Side-chain replacements in a nanobody against a DUF4326 domain-containing protein

Target, a DUF4326 domain-containing protein: MKPVRVQLSRKKGWKLPPNTVSVARPGRWGNPFSVAPDAVPGTPVGTRYTAMPSVAEAVAAYRRWLEASPEGQQLAAQAREALRGKNLSCWCPLDGPCHAEVLLDIANR

Starting nanobody, numbered sequentially along the chain: QLQLVESGGGLVQAGGSMRLSCAASRNVFFFDRGWHRQAPGKQRELVAKIFFGFTTYADSVKGRFTISRDNTKNTVYLQMNSLKVEDTAVYYCAAEDGDAGEVYWGQGTQVTVSS

Predicted complex (target, then binder):
Amino acid sequence: MKPVRVQLSRKKGWKLPPNTVSVARPGRWGNPFSVAPDAVPGTPVGTRYTAMPSVAEAVAAYRRWLEASPEGQQLAAQAREALRGKNLSCWCPLDGPCHAEVLLDIANR
Amino acid sequence: QLQLVESGGGLVQAGGSMRLSCAASRNVFFFDRGWHRQAPGKQRELVAKIFFGFTTYADSVKGRFTISRDNTKNTVYLQMNSLKVEDTAVYYCAAEDGDAGEVYWGQGTQVTVSS
Repeated sequence: MKPVRVQLSRKKGWKLPPNTVSVARPGRWGNPFSVAPDAVPGTPVGTRYTAMPSVAEAVAAYRRWLEASPEGQQLAAQAREALRGKNLSCWCPLDGPCHAEVLLDIANR
Repeated sequence: QLQLVESGGGLVQAGGSMRLSCAASRNVFFFDRGWHRQAPGKQRELVAKIFFGFTTYADSVKGRFTISRDNTKNTVYLQMNSLKVEDTAVYYCAAEDGDAGEVYWGQGTQVTVSS
């Protein structure tokens, strides 16, 4: 019943486990807060993303945005429909912060 | 398939304002939406882009143009204020599906700024 994070791999023969959805960029579930330590925080990175100084800060900003903004609340509602009960995969190490943890929490409440 | 329909272009005097609209034929909440323009003899250039409310602008339009979207109408807008003759171009809306890596374009609408 409790879904988990999965780490994506490029190893030959590796396959996405069943009942697992990727939340990595550039797809719809990718974190719009991107680590860009040389940029001013909160400024654009490319045409899609907003600079943050660290992974932890990017994840925290994603949580605040999903909870507080109209667009974030709409994405959170979509996550409850599409991601509820699903494992979520990203490239992030499992022992470190990842926006997948935010989506797991939001989608399975 | 996705269709994009621009509207709102035309002739406007320098210093004036104009609003462009671009309606999508289906739900595009997850797409980034944008406006590009092509002036005579020039390459098409990005004017503004919006993704979930995060906005990006070309330096030449910052402070004068505002991109916004209405997700209930699948429509993106470009409010153009303090227009200059050099803003004269065909304006194209774009929508990019990040999941599929596909970009869709409208047919374009002419904006002409007279002095």

All structures and binding outcomes described here were computed by a predictive model, and none was measured.

1. The first variant combined K49T in the binder's CDR2 with G98W in CDR3, and by the model it was far less likely to bind than the starting design. Lys49 had rested against the target's Thr47 and formed a hydrogen bond to it, while Gly98 had only grazed target residues Pro26, Gly27 and Arg48. Threonine may have been too short or tryptophan too bulky, but no reliable pose emerged and the two effects could not be separated.

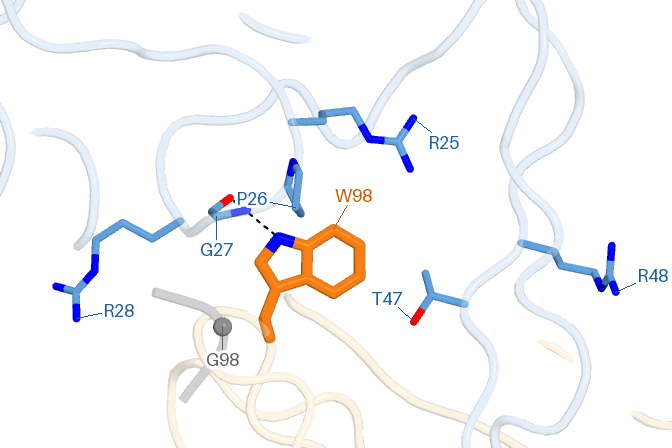
G98W is shown near Pro26, Gly27 and Arg48, with the old side chain in gray, the new one in orange and target residues in blue. Each close-up shows one of several predicted models, with close polar atoms joined by dashes; the discussion ignores those that don't recur across predictions.

2. F51I and G53H, both in CDR2, were predicted to destabilize the complex greatly. The binder's Phe51 had lain against the target's Arg48, and Gly53 had made marginal contact with its Glu71. The variant could not be placed with confidence. Isoleucine lacks a flat face to offer arginine, and histidine may have crowded a loop position that previously had no side chain.

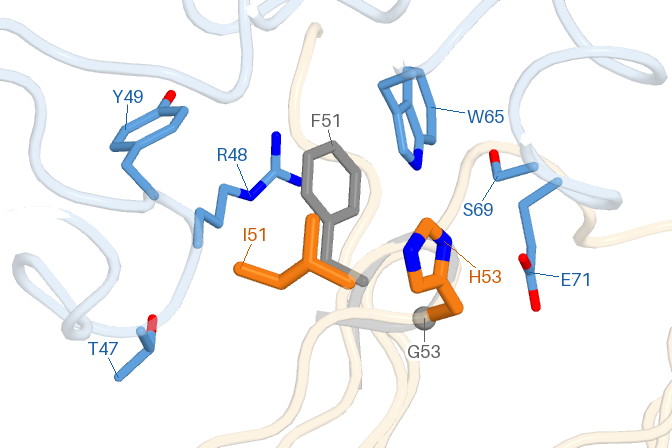
F51I and G53H are laid onto the earlier pose near target residues Arg48, Trp65 and Glu71.

3. With F29H in CDR1 and F51E in CDR2, affinity was expected to fall sharply. The binder's Phe29 had covered the target's Gln74 and Leu75, and Phe51 had met its Arg48. Both rings gave way to more polar groups. Although glutamate can pair with arginine, that possibility did not yield a dependable pose.

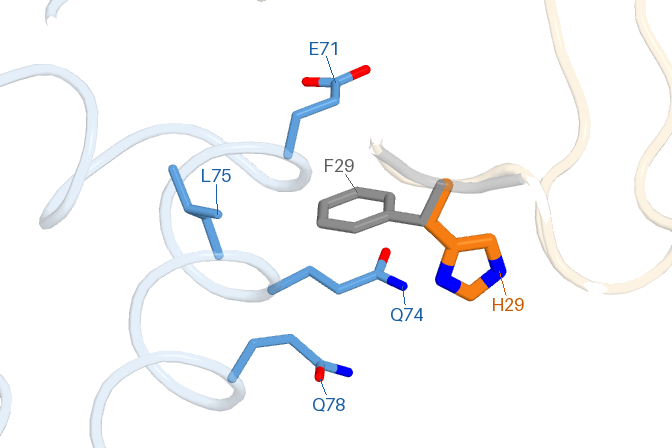
F29H is laid onto the earlier pose beside target residues Gln74, Leu75 and Gln78.

4. The CDR2 pair F51M and F54N made binding much less likely, by the model. The binder's Phe54 had nestled against a hydrophobic patch formed by the target's Pro32, Phe33 and Trp65, for which a small, polar asparagine seems a poor match. The ring facing the target's Arg48 was removed too, however, and the binding geometry was left uncertain.

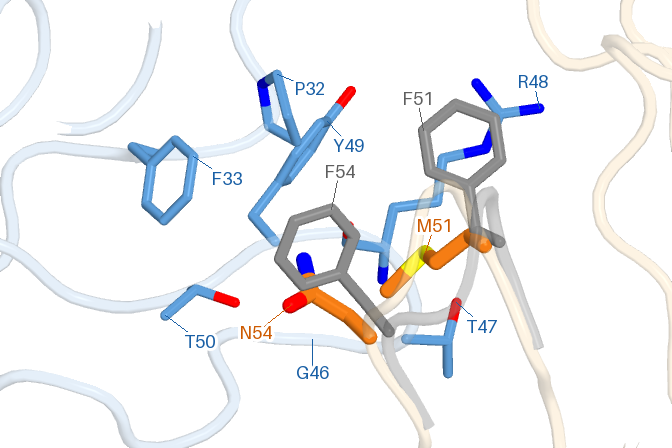
F51M and F54N are superimposed on the earlier pose near target residues Pro32, Phe33 and Arg48.

5. F29H alone was predicted to destabilize the complex severely. The contacts of the binder's Phe29 with the target's Gln74 and Leu75 gave way to no well-defined arrangement. Histidine keeps a ring but is smaller and more polar, which suggests that this stretch of target helix favors a broad hydrophobic partner.

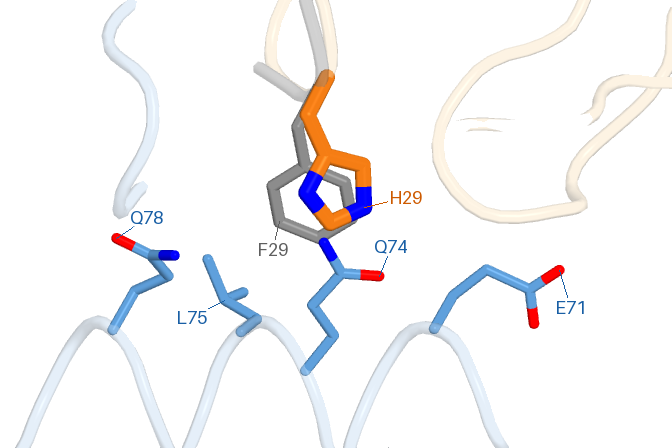
F29H is superimposed on the earlier pose with target residues Glu71, Gln74, Leu75 and Gln78.

6. F29L was expected to reduce affinity. The binder's Leu29 still met the target's Gln74 but no longer reached Leu75, and closer contact between binder Asp32 and target Arg48 did not compensate. The penalty was smaller than with histidine, plausibly because leucine preserved the hydrophobic character, though not the reach, of phenylalanine. The starting sequence remained the best design so far.

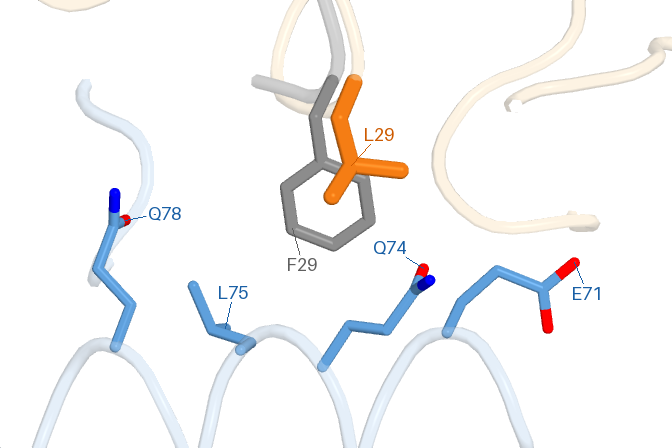
F29L is shown beside target residues Gln74 and Leu75.

7. The CDR3 replacement G98Y was predicted to stabilize the complex. Where glycine had hardly reached the target, tyrosine settled against its Pro26 and Arg48, and the binder's Asp32 added close packing to its salt bridge with Arg48. The aromatic ring probably filled unused space, presenting a flat surface well suited to both proline and arginine. This variant became the best design so far, and G98Y was carried forward.

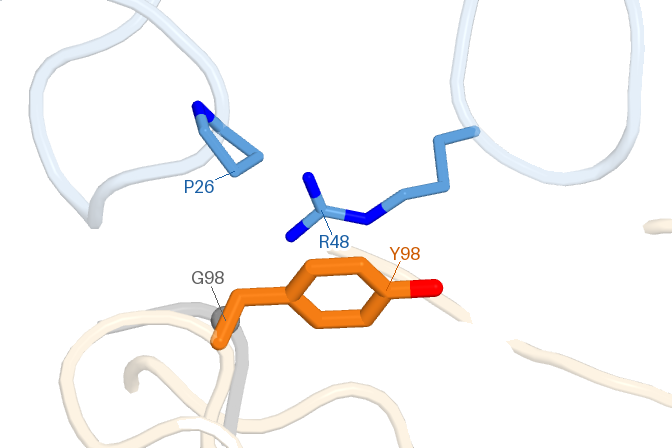
G98Y is shown with target residues Pro26 and Arg48.

8. F31M in CDR1 together with F52Y in CDR2 left predicted affinity essentially unchanged. Binder position 31 had no lasting target contact in either form. Tyr52 kept the contacts with the target's Trp65 and Leu75 and added a hydrogen bond to its Arg28 backbone. Elsewhere, binder Phe29 gained target Glu71, binder Phe30 lost target Trp29, and binder Thr56 shifted its packing from target Thr47 to Gly46. Gains and losses may have cancelled, and the variant was not kept.

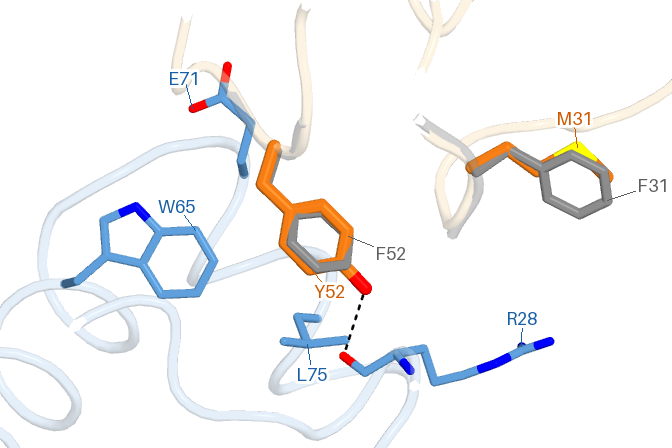
F31M and F52Y are shown with target residues Arg28, Trp65, Glu71 and Leu75.

9. A variant carrying F29L and Y98F was, by the model, far less likely to bind. In the best design so far, Phe29 touched the target's Gln74, Leu75 and Gln78, and Tyr98 its Pro26 and Arg48; the variant had no trustworthy pose. F29L alone had cost less, hinting that the tyrosine hydroxyl mattered, but that comparison involved a different parent design.

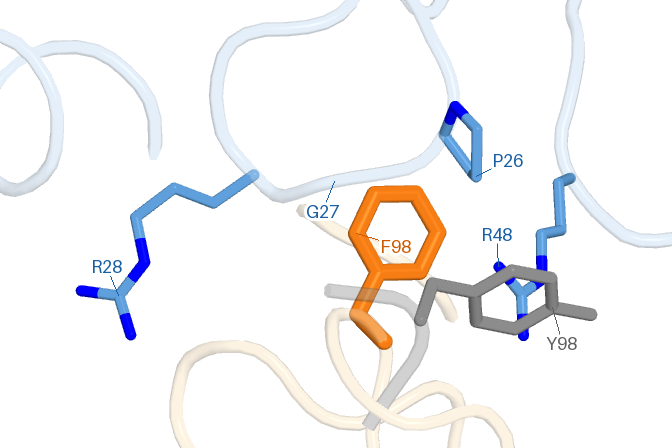
Y98F is shown near target residues Pro26, Gly27, Arg28 and Arg48.

10. Pairing F29S with Y98F was expected to reduce affinity greatly. Serine has almost none of the nonpolar surface that the binder's Phe29 had laid over the target helix around Leu75, and position 98 again lost its hydroxyl. Either change could have contributed, and the new contacts could not be reliably assigned.

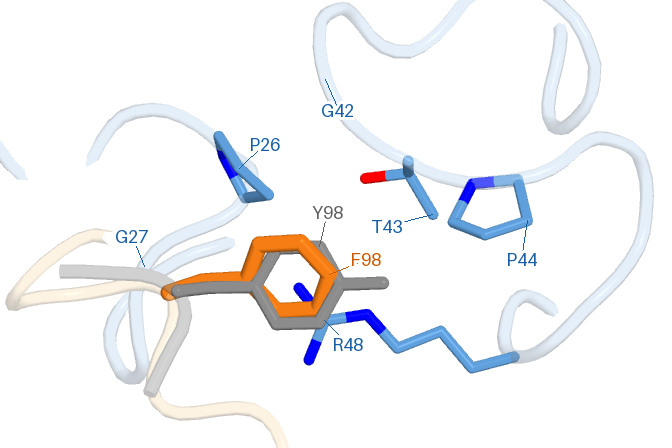
Y98F is shown with target residues including Pro26, Pro44 and Arg48.

11. For D32K in CDR1, the prediction was a strongly destabilized complex. The binder's Asp32 had sat against the target's Arg48 in a salt bridge, and with lysine the model found no convincing placement. Reversing the charge presumably exchanged attraction for repulsion between two positive side chains.

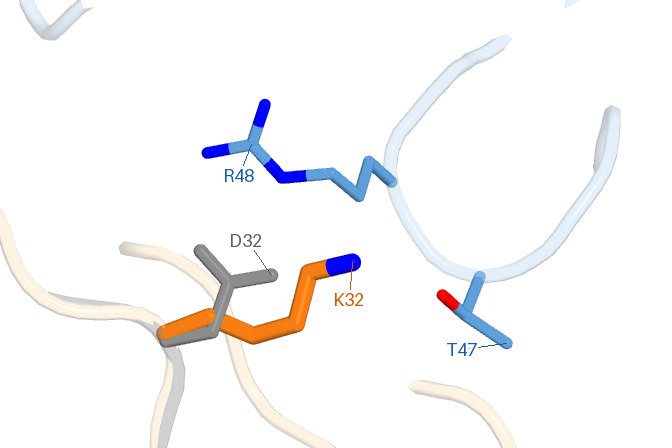
D32K is laid onto the earlier pose beside target residues Thr47 and Arg48.

12. G53S in CDR2 and D99R in CDR3 made binding far less likely in the model. The binder's Asp99 had touched the target's Gly27 and Arg28, holding the latter through a salt bridge and a hydrogen bond to its backbone. Gly53 had merely brushed the target's Glu71. Placing arginine opposite arginine is the more obvious explanation, although the pose was unresolved and serine may have contributed.

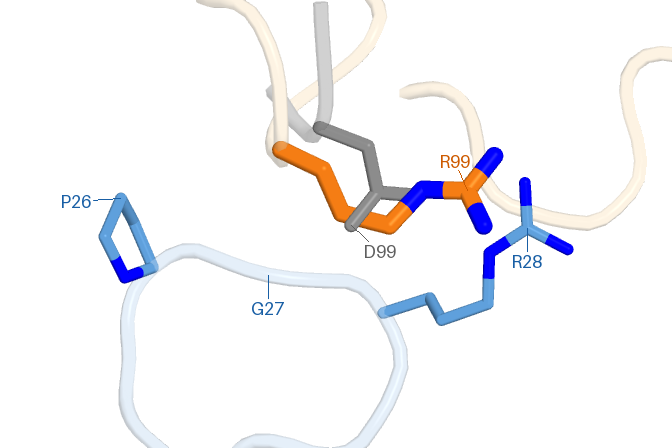
D99R is laid onto the earlier pose near target residues Pro26, Gly27 and Arg28.

13. The single replacement F51L was expected to reduce affinity. The binder's Phe51 had pressed against the target's Arg48, whereas leucine scarcely reached it. Hydrophobicity alone therefore seemed insufficient here, and the longer, planar phenylalanine probably fitted the arginine side chain better.

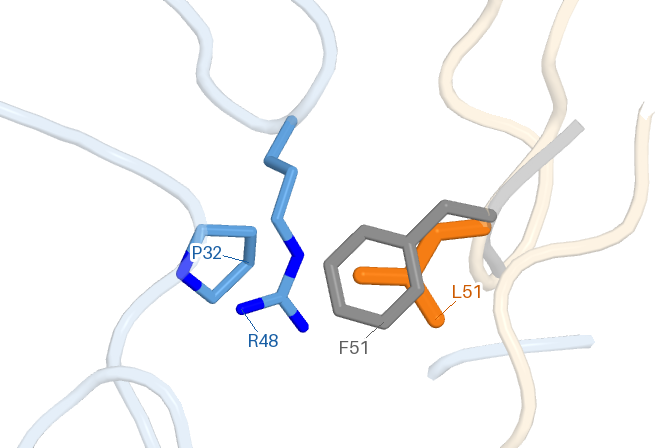
F51L is shown with target residues Pro32 and Arg48.

14. Together, F54N and Y98R were predicted to destabilize the complex greatly. The first removed the binder's ring from the target's Pro32, Phe33 and Trp65. The second put a positive charge where tyrosine had met the target's Pro26 and Arg48. Both are plausible liabilities, and with no secure pose neither could be singled out.

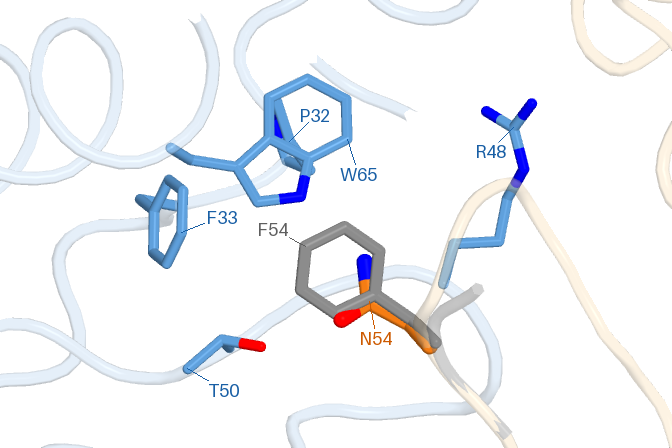
F54N is superimposed on the earlier pose by target residues Pro32, Phe33 and Trp65.

15. A large loss of affinity was expected from F54M with D99N. Methionine offered a flexible chain in place of the binder's ring at the target's Pro32, Phe33 and Trp65. Asparagine resembles Asp99 in shape but lacks the charge for a salt bridge to the target's Arg28. Even these conservative replacements, taken together, left the model unable to position the binder reliably.

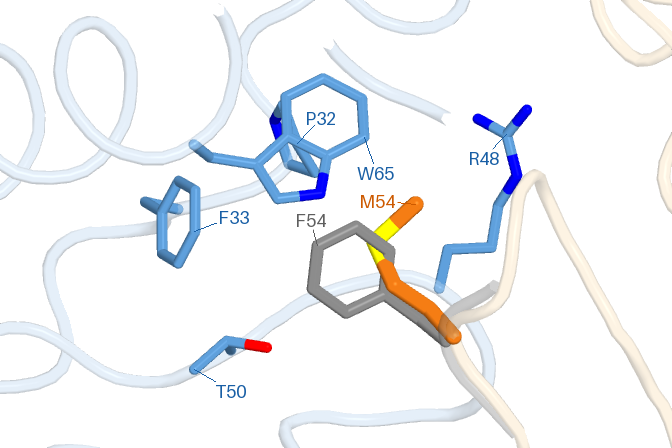
F54M is superimposed on the earlier pose by target residues Pro32, Phe33 and Trp65.

16. The combination of F29H and Y98I was much less likely to bind, by the model. His29 kept only a glancing contact with the target's Gln74, losing Leu75 and Gln78, and Ile98 met target residues Gly27 and Arg28 instead of Pro26 and Arg48. New salt bridges joined binder Arg69 to target Glu71 and binder Glu96 to target Arg48, but apparently could not make up for the lost aromatic packing.

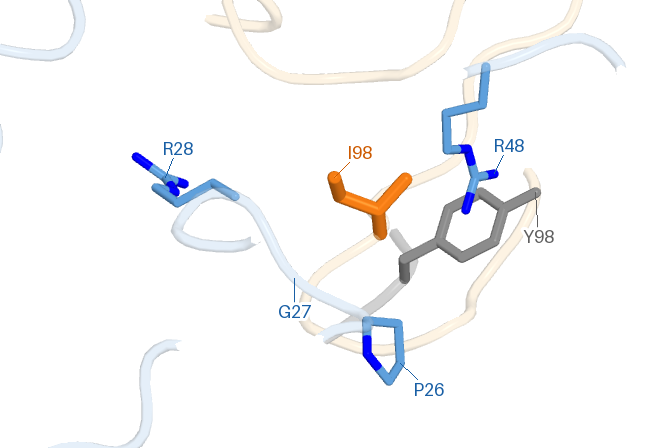
Y98I is shown with target residues Pro26, Gly27, Arg28 and Arg48.

17. F31M and R33M, both in CDR1, were expected to enhance affinity. Neither position touched the target consistently before or after. The binder's Phe29 and Phe52 both gained contact with the target's Glu71, while Phe30 lost the target's Trp29. Direct contacts did not explain the gain, which may have come from an adjustment of the loop. Neither replacement was tested alone, and both were carried forward into the best design so far.

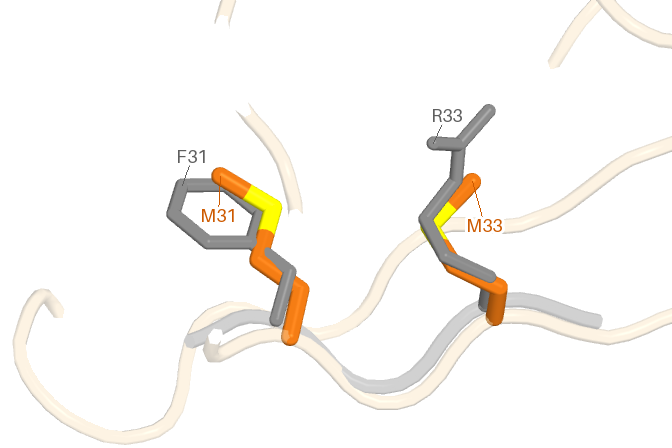
F31M and R33M are shown with no target residue close enough to be drawn.

18. T56N in CDR2 was predicted to destabilize the complex. The binder's Thr56 had leaned on the target's Thr47 and formed a hydrogen bond to its backbone, whereas asparagine only skimmed Gly46 and Thr47. Although both side chains are polar, the compact, branched threonine probably suited the geometry of this target loop better. Thr56 was retained.

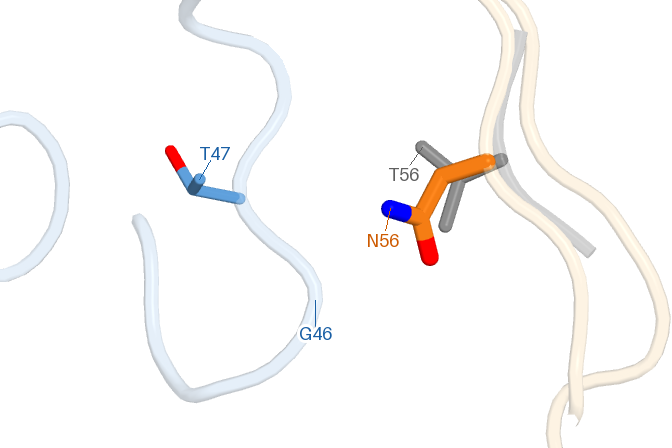
T56N is shown beside target residues Gly46 and Thr47.

The best design overall was variant 17, which carried F31M, R33M and G98Y. Its interface was modelled with confidence, and it was predicted to be far more likely to bind than the starting nanobody.

Final sequence: QLQLVESGGGLVQAGGSMRLSCAASRNVFFMDMGWHRQAPGKQRELVAKIFFGFTTYADSVKGRFTISRDNTKNTVYLQMNSLKVEDTAVYYCAAEDYDAGEVYWGQGTQVTVSS

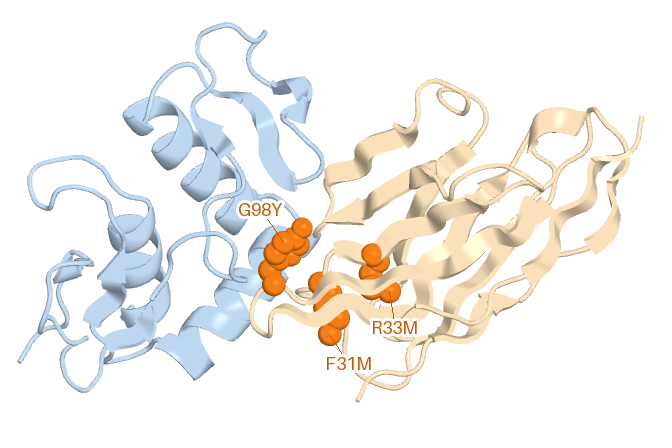
The whole final complex is shown with the target in pale blue, the binder in pale orange and the side chains that differ from the start as orange spheres.

The predictions favor a binder that combines aromatic packing with acidic partners for the target's arginines. Binder Phe29 covers the target helix from Glu71 to Gln78, where leucine and especially histidine served less well. Binder Phe52 meets target Trp65, Glu71 and Leu75, and tyrosine appeared tolerable there. Binder Phe54 covers target Pro32, Phe33 and Trp65, although the case for its ring rests on paired replacements.

Around the target's Arg48, the favored binder residues are a negative Asp32 and the aromatic Phe51 and Tyr98, the last also reaching target Pro26. The target's Arg28 is met by binder Phe30, which was never varied, and the acidic Asp99. Target Thr47 takes hydrogen bonds from binder Lys49 and Thr56. Asp99 and Lys49 were changed only alongside other residues, so their individual importance is less certain. Away from direct contact, methionines at binder positions 31 and 33 are favored as a pair.

The changes to avoid, by these predictions, are smaller or non-aromatic substitutes for the contacting rings, positive charges in place of the aspartates, and asparagine in place of Thr56. New hydrogen bonds or salt bridges did not improve predicted affinity in the variants that also gave up existing packing.